# Substitutions in a minibinder against a rhodanese-like domain

The target is a rhodanese-like domain-containing protein from Bdellovibrionota.

Target sequence: MSNTMMTLKEFHDSHLKLGKNDVILDVRNPGEYQEAHIANALNIPVTEVGSHADELKKYDHVYIHCKRGGRAKTAFDILSGAGLNNLVCVHDAGMDVWIESGYQVVRG

The starting design is a helical minibinder of 85 residues.

Starting sequence: QLLSKKYEKDLLSLFEKAIELLEKSDYDDLEDFEDIMSRIFNLAVRDFKKNIGKEAFRRIVKEFFKLIRRGERIIRRKQKKKKKQ

Backbone model:
Amino acid sequence: MSNTMMTLKEFHDSHLKLGKNDVILDVRNPGEYQEAHIANALNIPVTEVGSHADELKKYDHVYIHCKRGGRAKTAFDILSGAGLNNLVCVHDAGMDVWIESGYQVVRG
Amino acid sequence: QLLSKKYEKDLLSLFEKAIELLEKSDYDDLEDFEDIMSRIFNLAVRDFKKNIGKEAFRRIVKEFFKLIRRGERIIRRKQKKKKKQ
Repeated sequence: MSNTMMTLKEFHDSHLKLGKNDVILDVRNPGEYQEAHIANALNIPVTEVGSHADELKKYDHVYIHCKRGGRAKTAFDILSGAGLNNLVCVHDAGMDVWIESGYQVVRG
Repeated sequence: QLLSKKYEKDLLSLFEKAIELLEKSDYDDLEDFEDIMSRIFNLAVRDFKKNIGKEAFRRIVKEFFKLIRRGERIIRRKQKKKKKQ
């Protein structure tokens, strides 16, 4: 497997069809996550993702997103540099557009 | 390499300048700060990666996270001042 990029729209269209061993990774701060996040998303702030590399290697695919794409790309580069090959970066947008588009969120 | 060392030095200098500007301004949006700085980091390392070793990349990431934490402290200080006014 190799690391790839996708748009927020592509991610939204497929996110309910992810495999049992796929993970949605939200690299925003906990306050942002608690306010609104994608159901079942794992929250690991971008400043901490490197220390979770071994855990994240075990998934089939790790779908990385954030507020607007910046932190997701940084996390993608850090984890790729740590040897992960299972990464999918949601690069062009994030939770701002997700929420503005009326897509479903969870609080807490 | 000499180019890698120059790029690293220039990048770290930009980090320091960003903190100086943040401190002098009235900017206080913590989440926006992290996203903006992450975008700047991504641009700075894009072409730089071609000429940089793993060790230099790790140093730059470490310095970037120091900058993020330092910026967070500055912003929180500004938010405290607003509440007391």

The site on the target combines a helical face (Gly70, Arg71, Lys73, Thr74, Asp77, Ile78, Gly81) with helical Glu32 and the loop residues Asn29, Val46, Thr47, Lys67 and Arg68. The binder meets it with helices 2 and 3.

All structures and binding outcomes here are computed predictions, not measurements. Each mutant is made from, and compared with, the reference: the best design so far, initially the starting one.

## 1. Ser38Gln and Lys49Asn

This mutant's predicted grip on the target is looser than before. In the reference, helix 2 residue Ser38 sits against target Gly70 and Arg71 and makes a backbone hydrogen bond to Thr74. Binder Lys49 forms a salt bridge with target Asp77, close to the like-charged Lys73. The mutant cannot be placed reliably. Glutamine may crowd a tight spot, and asparagine cannot keep the salt bridge, but the two effects are not separable.

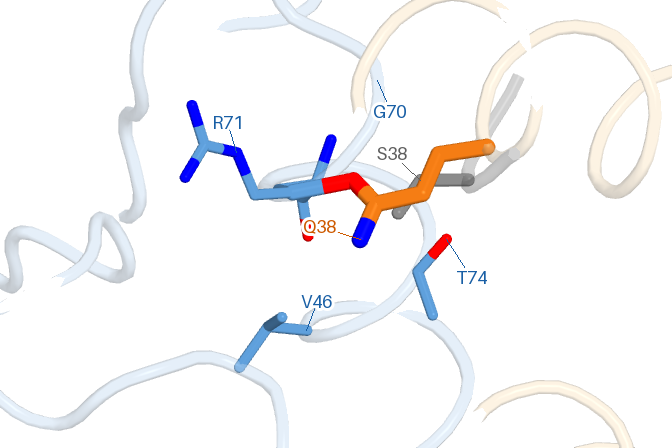
Ser38Gln near target Val46, Gly70, Arg71 and Thr74, with the old side chain gray, the new one orange and target residues blue. Here and below, any dashes link polar atoms that lie close in one sampled model; the description keeps to bonds found in a majority of the models.

## 2. Glu31Asn and Ser38Asp

The pair probably impairs binding. Both positions lie in helix 2, where Glu31 rests on target Glu32, and no dependable complex emerges for the mutant. Aspartate at 38 might suit target Arg71, but it could also bury a charge against the target helix. Either substitution may be responsible.

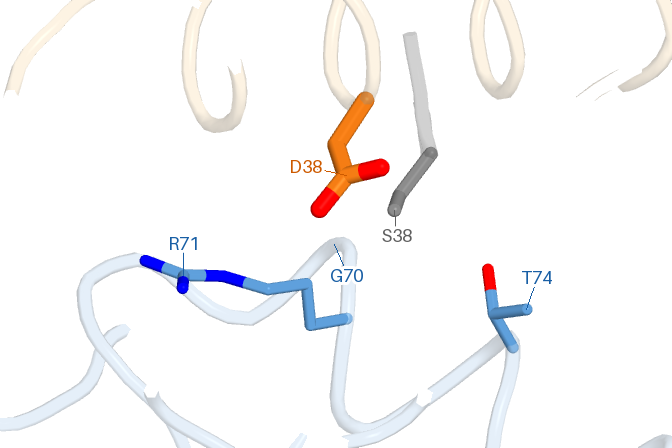
Ser38Asp beside target Gly70, Arg71 and Thr74.

## 3. Asn42Thr

According to the structural model, Asn42Thr decreases binding. In helix 2, Asn42 hydrogen-bonds to the backbone of target Gly70 and Thr74 and leans on Lys73. With threonine the binding mode becomes uncertain. Its short, branched side chain plausibly cannot reproduce the bonds of an amide that both donates and accepts.

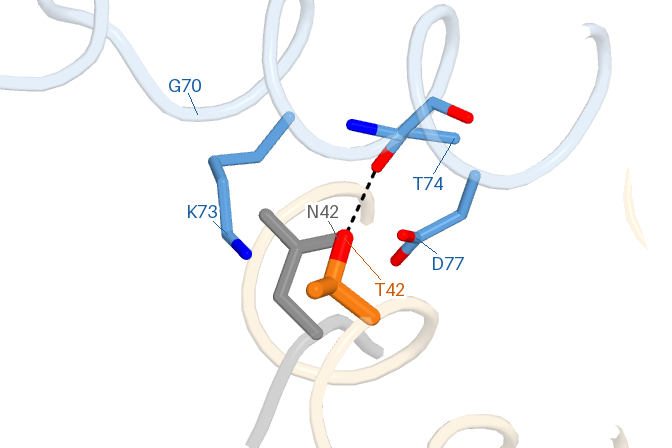
Asn42Thr among target Gly70, Lys73, Thr74 and Asp77.

## 4. Asp32Gln and Ser38Ala

The computed verdict on this pair is detrimental. Glutamine removes the charge with which Asp32, in helix 2, pairs with target Arg68, while alanine removes the hydroxyl at 38. The mutant has no trustworthy placement, and neither change can be singled out.

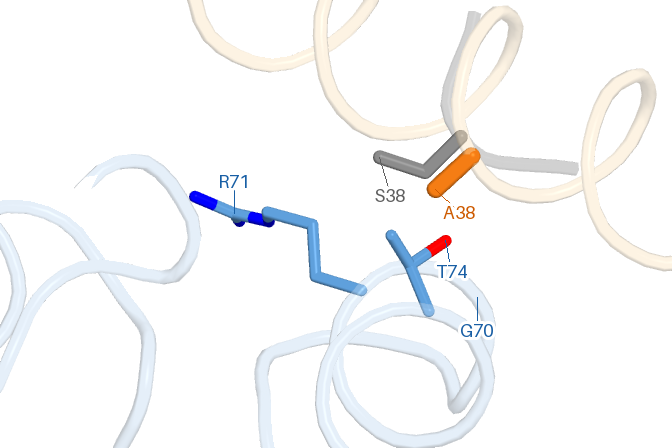
Ser38Ala facing target Gly70, Arg71 and Thr74.

## 5. Ile36Met and Arg39Glu

Neither the reference nor this mutant is predicted to be the better binder. Position 36 of helix 2 makes no lasting target contact with either side chain. Binder Arg39 hydrogen-bonds to the backbone of target Arg68 but sits near its positive charge. Glu39 instead touches target Gly70 and pairs with Lys73, and binder Asp35 gains a salt bridge to Arg71. The improved charge matching brings no net gain, so the starting design remains the reference.

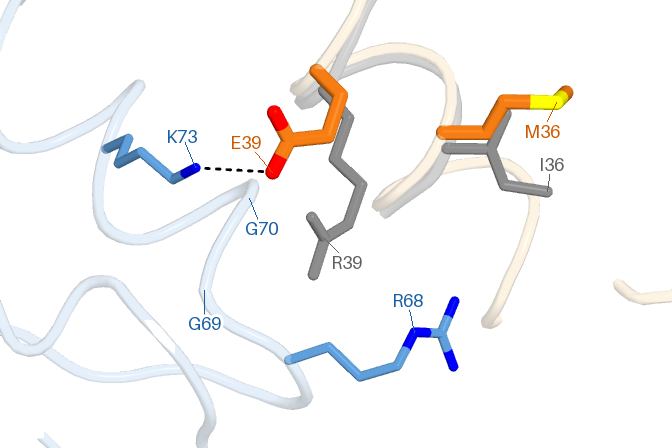
Arg39Glu and Ile36Met, with target Arg68, Gly69, Gly70 and Lys73.

## 6. Glu72Asp

Following Glu72Asp, the modelled complex is more stable. Neither residue at this helix 3 position holds a steady contact with the target, so contacts do not explain the gain. An indirect effect on the binder's shape is possible. This mutant becomes the reference.

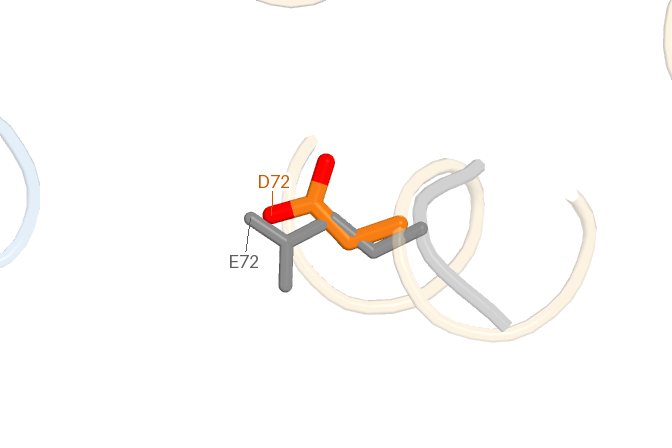
Glu72Asp, with no target residue close enough to be drawn.

## 7. Phe41Tyr

The Phe41Tyr mutant is expected to hold the target more loosely. In helix 2, Phe41 lies against target Thr74, whereas the tyrosine mutant finds no convincing fit. Only a hydroxyl is added, which suggests that the ring's tip lacks room or a polar partner.

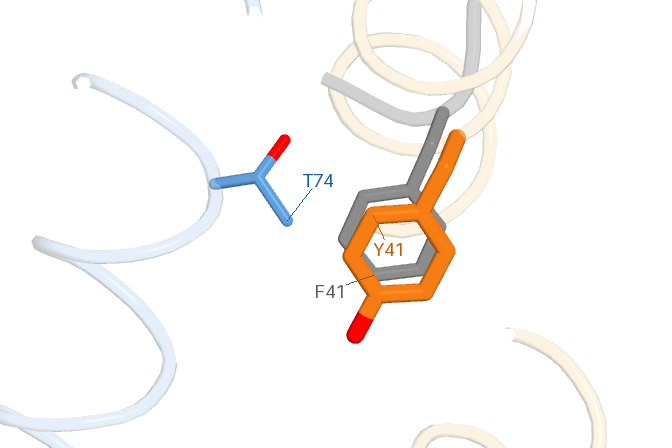
Phe41Tyr next to target Thr74.

## 8. Arg39Glu

On its own, Arg39Glu probably makes no difference to binding. Binder position 39 moves away from the like-charged target Arg68, packs against Gly70, hydrogen-bonds to its backbone and forms a salt bridge with Lys73. Binder Asp35 picks up target Lys67, while binder Asn42 and Lys49 draw away from Lys73. The gains and losses may cancel, and the substitution is not kept.

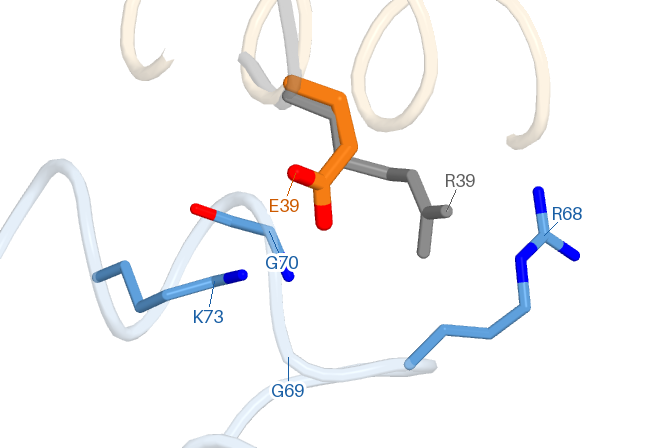
Arg39Glu with target Arg68, Gly69, Gly70 and Lys73.

## 9. Asp32Glu

In the model, Asp32Glu leaves binding essentially unaffected. The longer side chain gives up the salt bridge and only grazes target Arg68. Meanwhile, binder Asn42 gains packing and a hydrogen bond at target Thr74, and binder Arg39 no longer sits near Arg68. This particular salt bridge seems dispensable, at least with the negative charge retained. Asp32 stays.

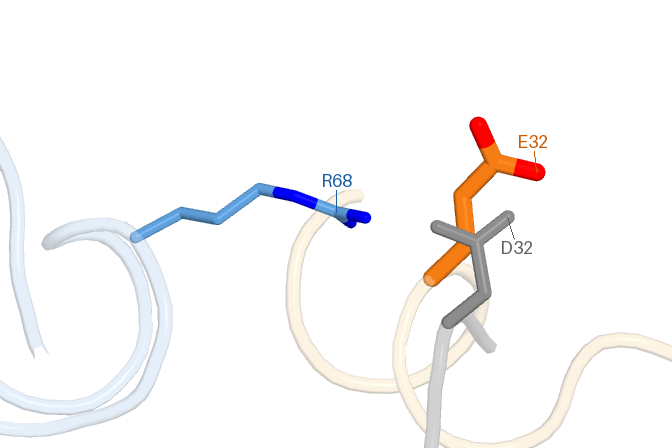
Asp32Glu near target Arg68.

## 10. Arg39Met

Arg39Met is predicted to be inconsequential. Methionine removes the like-charge pairing with target Arg68 and settles against Gly70. Positive, negative and nonpolar side chains fare alike at binder position 39, suggesting that it contributes little. The reference is unchanged.

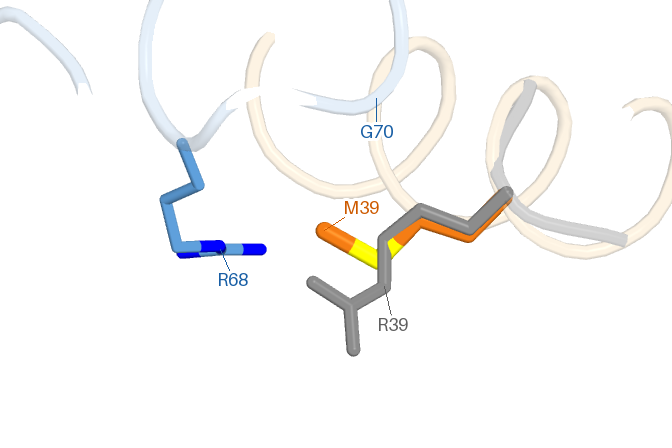
Arg39Met alongside target Arg68 and Gly70.

## 11. Asp35Gln

Of the reference and the Asp35Gln mutant, the reference is by far the better predicted binder. Asp35, in helix 2, both packs against target Arg68 and forms a salt bridge with it. With the longer, neutral glutamine, the model cannot settle on a complex. A short carboxylate appears to anchor the binder at this basic loop, though charge and length change together here.

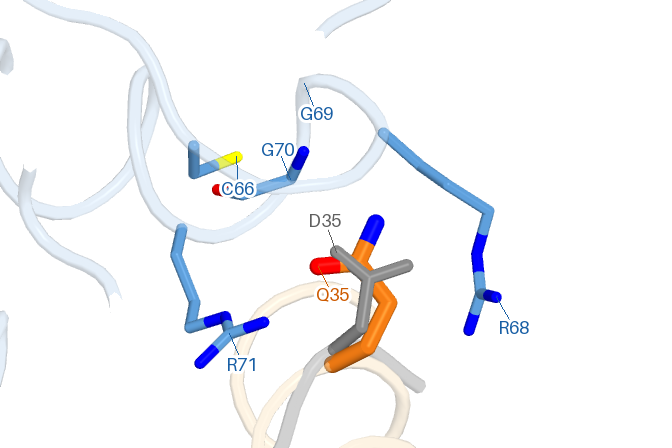
Asp35Gln by target Cys66, Arg68, Gly69, Gly70 and Arg71.

## 12. Glu31Ser

The complex is computed to be more stable after Glu31Ser. In the current reference, binder Glu31 forms a salt bridge with target Lys67 but also presses against the like-charged target Glu32. Serine keeps the contact with Glu32 without the charge, and binder Asn42 gains packing on target Thr74. Relief of repulsion may outweigh the lost salt bridge. The new reference carries Ser31 and Asp72.

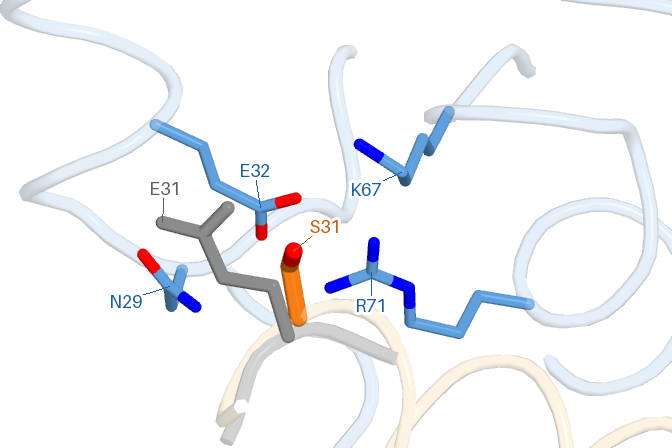
Glu31Ser amid target Asn29, Glu32, Lys67 and Arg71.

## 13. Ser38Ala

The predicted grip of the Ser38Ala mutant is no tighter or looser than before. Alanine still rests on target Arg71, although the backbone hydrogen bond to Thr74 drops out. Small size may therefore matter more than the hydroxyl. This points toward Asp32Gln as the problem in mutant 4, but the reference has changed since then. Ser38 is retained.

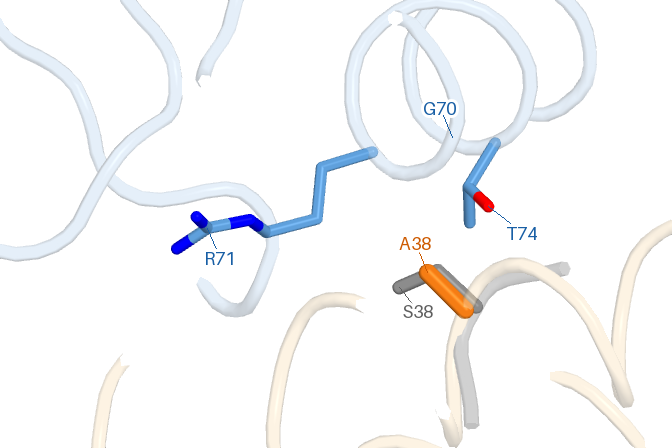
Ser38Ala against target Gly70, Arg71 and Thr74.

## 14. Arg39Glu and Val61Ile

Together these probably impair binding. Binder Arg39 only brushes target Arg68 and Gly70, whereas Glu39 again engages Gly70 and Lys73. Binder Ser31 gains a hydrogen bond to target Glu32, and binder Asp32 and Asp35 gain salt bridges to Lys67 and Arg71, respectively. In helix 3, Ile61 contacts target Ile78 just as Val61 does.

These contacts do not account for the loss. Because Arg39Glu is neutral on earlier references, the bulkier isoleucine is the likelier cause, though it is never tested alone.

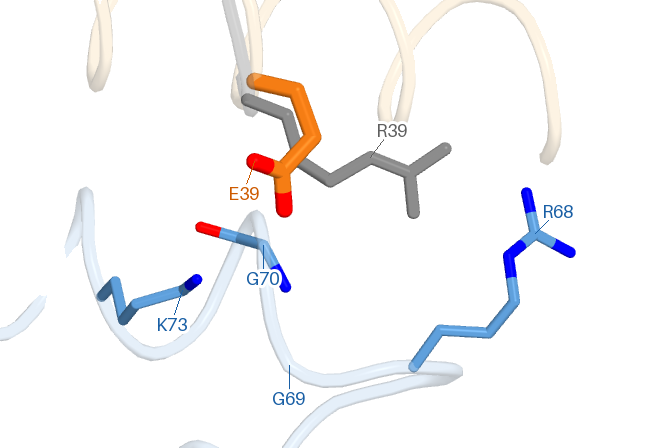
Arg39Glu near target Arg68, Gly69, Gly70 and Lys73.

## 15. Ser31Tyr and Asp35Phe

According to the model, this pair sharply decreases binding. Aromatic rings replace the serine that touches target Glu32 and the aspartate that pairs with target Arg68, and no reliable arrangement results. Losing the Asp35 carboxylate fits the large drop in mutant 11, but crowding by tyrosine may also contribute.

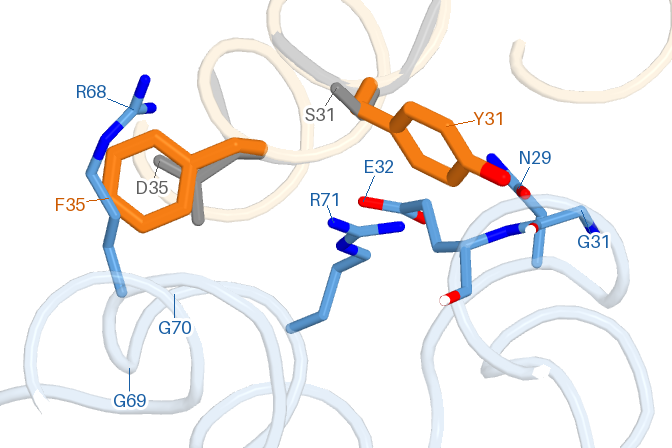
Ser31Tyr and Asp35Phe laid onto the reference's pose, with target Asn29, Glu32, Arg68 and Arg71 among the residues drawn.

## 16. Phe65Leu and Ile68Met

The computed verdict on these two helix 3 substitutions is beneficial. Binder Phe65 spans target Val46, Thr47 and Ile78, while Leu65 touches only Ile78. Binder Met68 keeps the isoleucine's contact with Thr47. Binder Leu30 and Arg69 now reach target Asn29 and Thr47, respectively, and binder Asn42 loses its packing on Thr74.

Smaller or more flexible nonpolar side chains may let the helix seat better, but the credit cannot be divided. Both substitutions enter the reference.

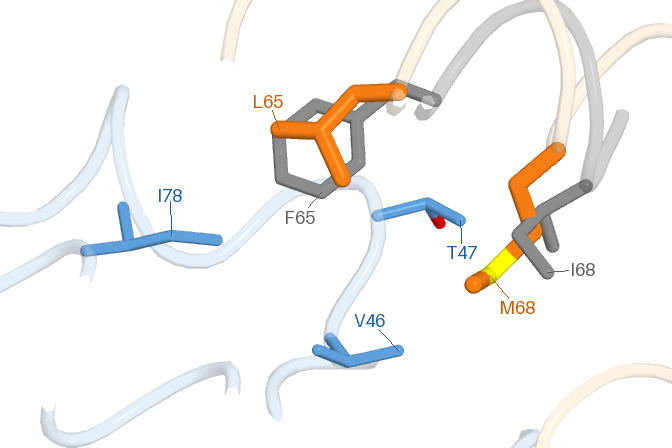
Phe65Leu and Ile68Met opposite target Val46, Thr47 and Ile78.

## 17. Glu34Asp

Between the reference and the Glu34Asp mutant, the prediction favors the reference. In helix 2, Glu34 forms a salt bridge with target Arg71 despite lying near target Glu32. Aspartate escapes that like charge and still touches Arg71, but loses the salt bridge, presumably for lack of reach. New contacts from binder Arg58 to the target Gly81 backbone, and from binder Met68 to Val46, do not appear to compensate.

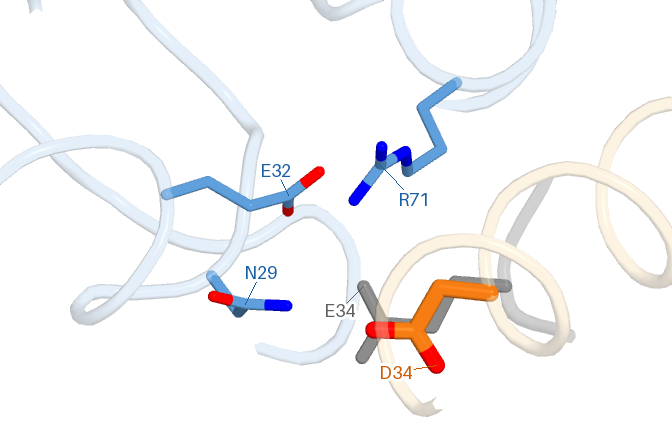
Glu34Asp with target Asn29, Glu32 and Arg71.

## The final design

The best design is mutant 16, which carries Glu31Ser, Phe65Leu, Ile68Met and Glu72Asp. It is predicted to bind far better than the start, with a confidently modelled interface.

Final sequence: QLLSKKYEKDLLSLFEKAIELLEKSDYDDLSDFEDIMSRIFNLAVRDFKKNIGKEAFRRIVKEFLKLMRRGDRIIRRKQKKKKKQ

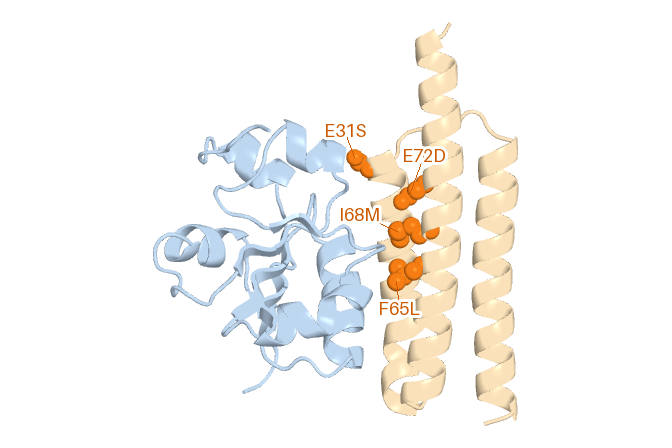
The final complex, with the target pale blue, the binder pale orange and side chains that differ from the start as orange spheres.

## What this target wants

On binder helix 2, the predictions favor acids matched to the target's arginines: Asp35 for Arg68 above all, and the longer Glu34 for Arg71. Binder position 32 accepts either acid, while position 31 does better with serine than glutamate beside target Glu32. Along the target helix, they favor a small residue at binder position 38, phenylalanine at 41 and the amide of Asn42. Position 39 is tolerant, and Lys49 pairs with target Asp77, though its value is not isolated.

On helix 3, they favor nonpolar side chains of moderate size: Val61 and Leu65 against target Ile78, and Met68 against Thr47. Asp72 is preferred for reasons the contacts do not reveal.

The predictions argue against removing the Asp35 carboxylate, shortening Glu34, adding a hydroxyl to Phe41 or replacing Asn42 with threonine. More tentatively, they discourage larger side chains at binder positions 38 and 61. Added salt bridges alone are no assurance of better predicted binding.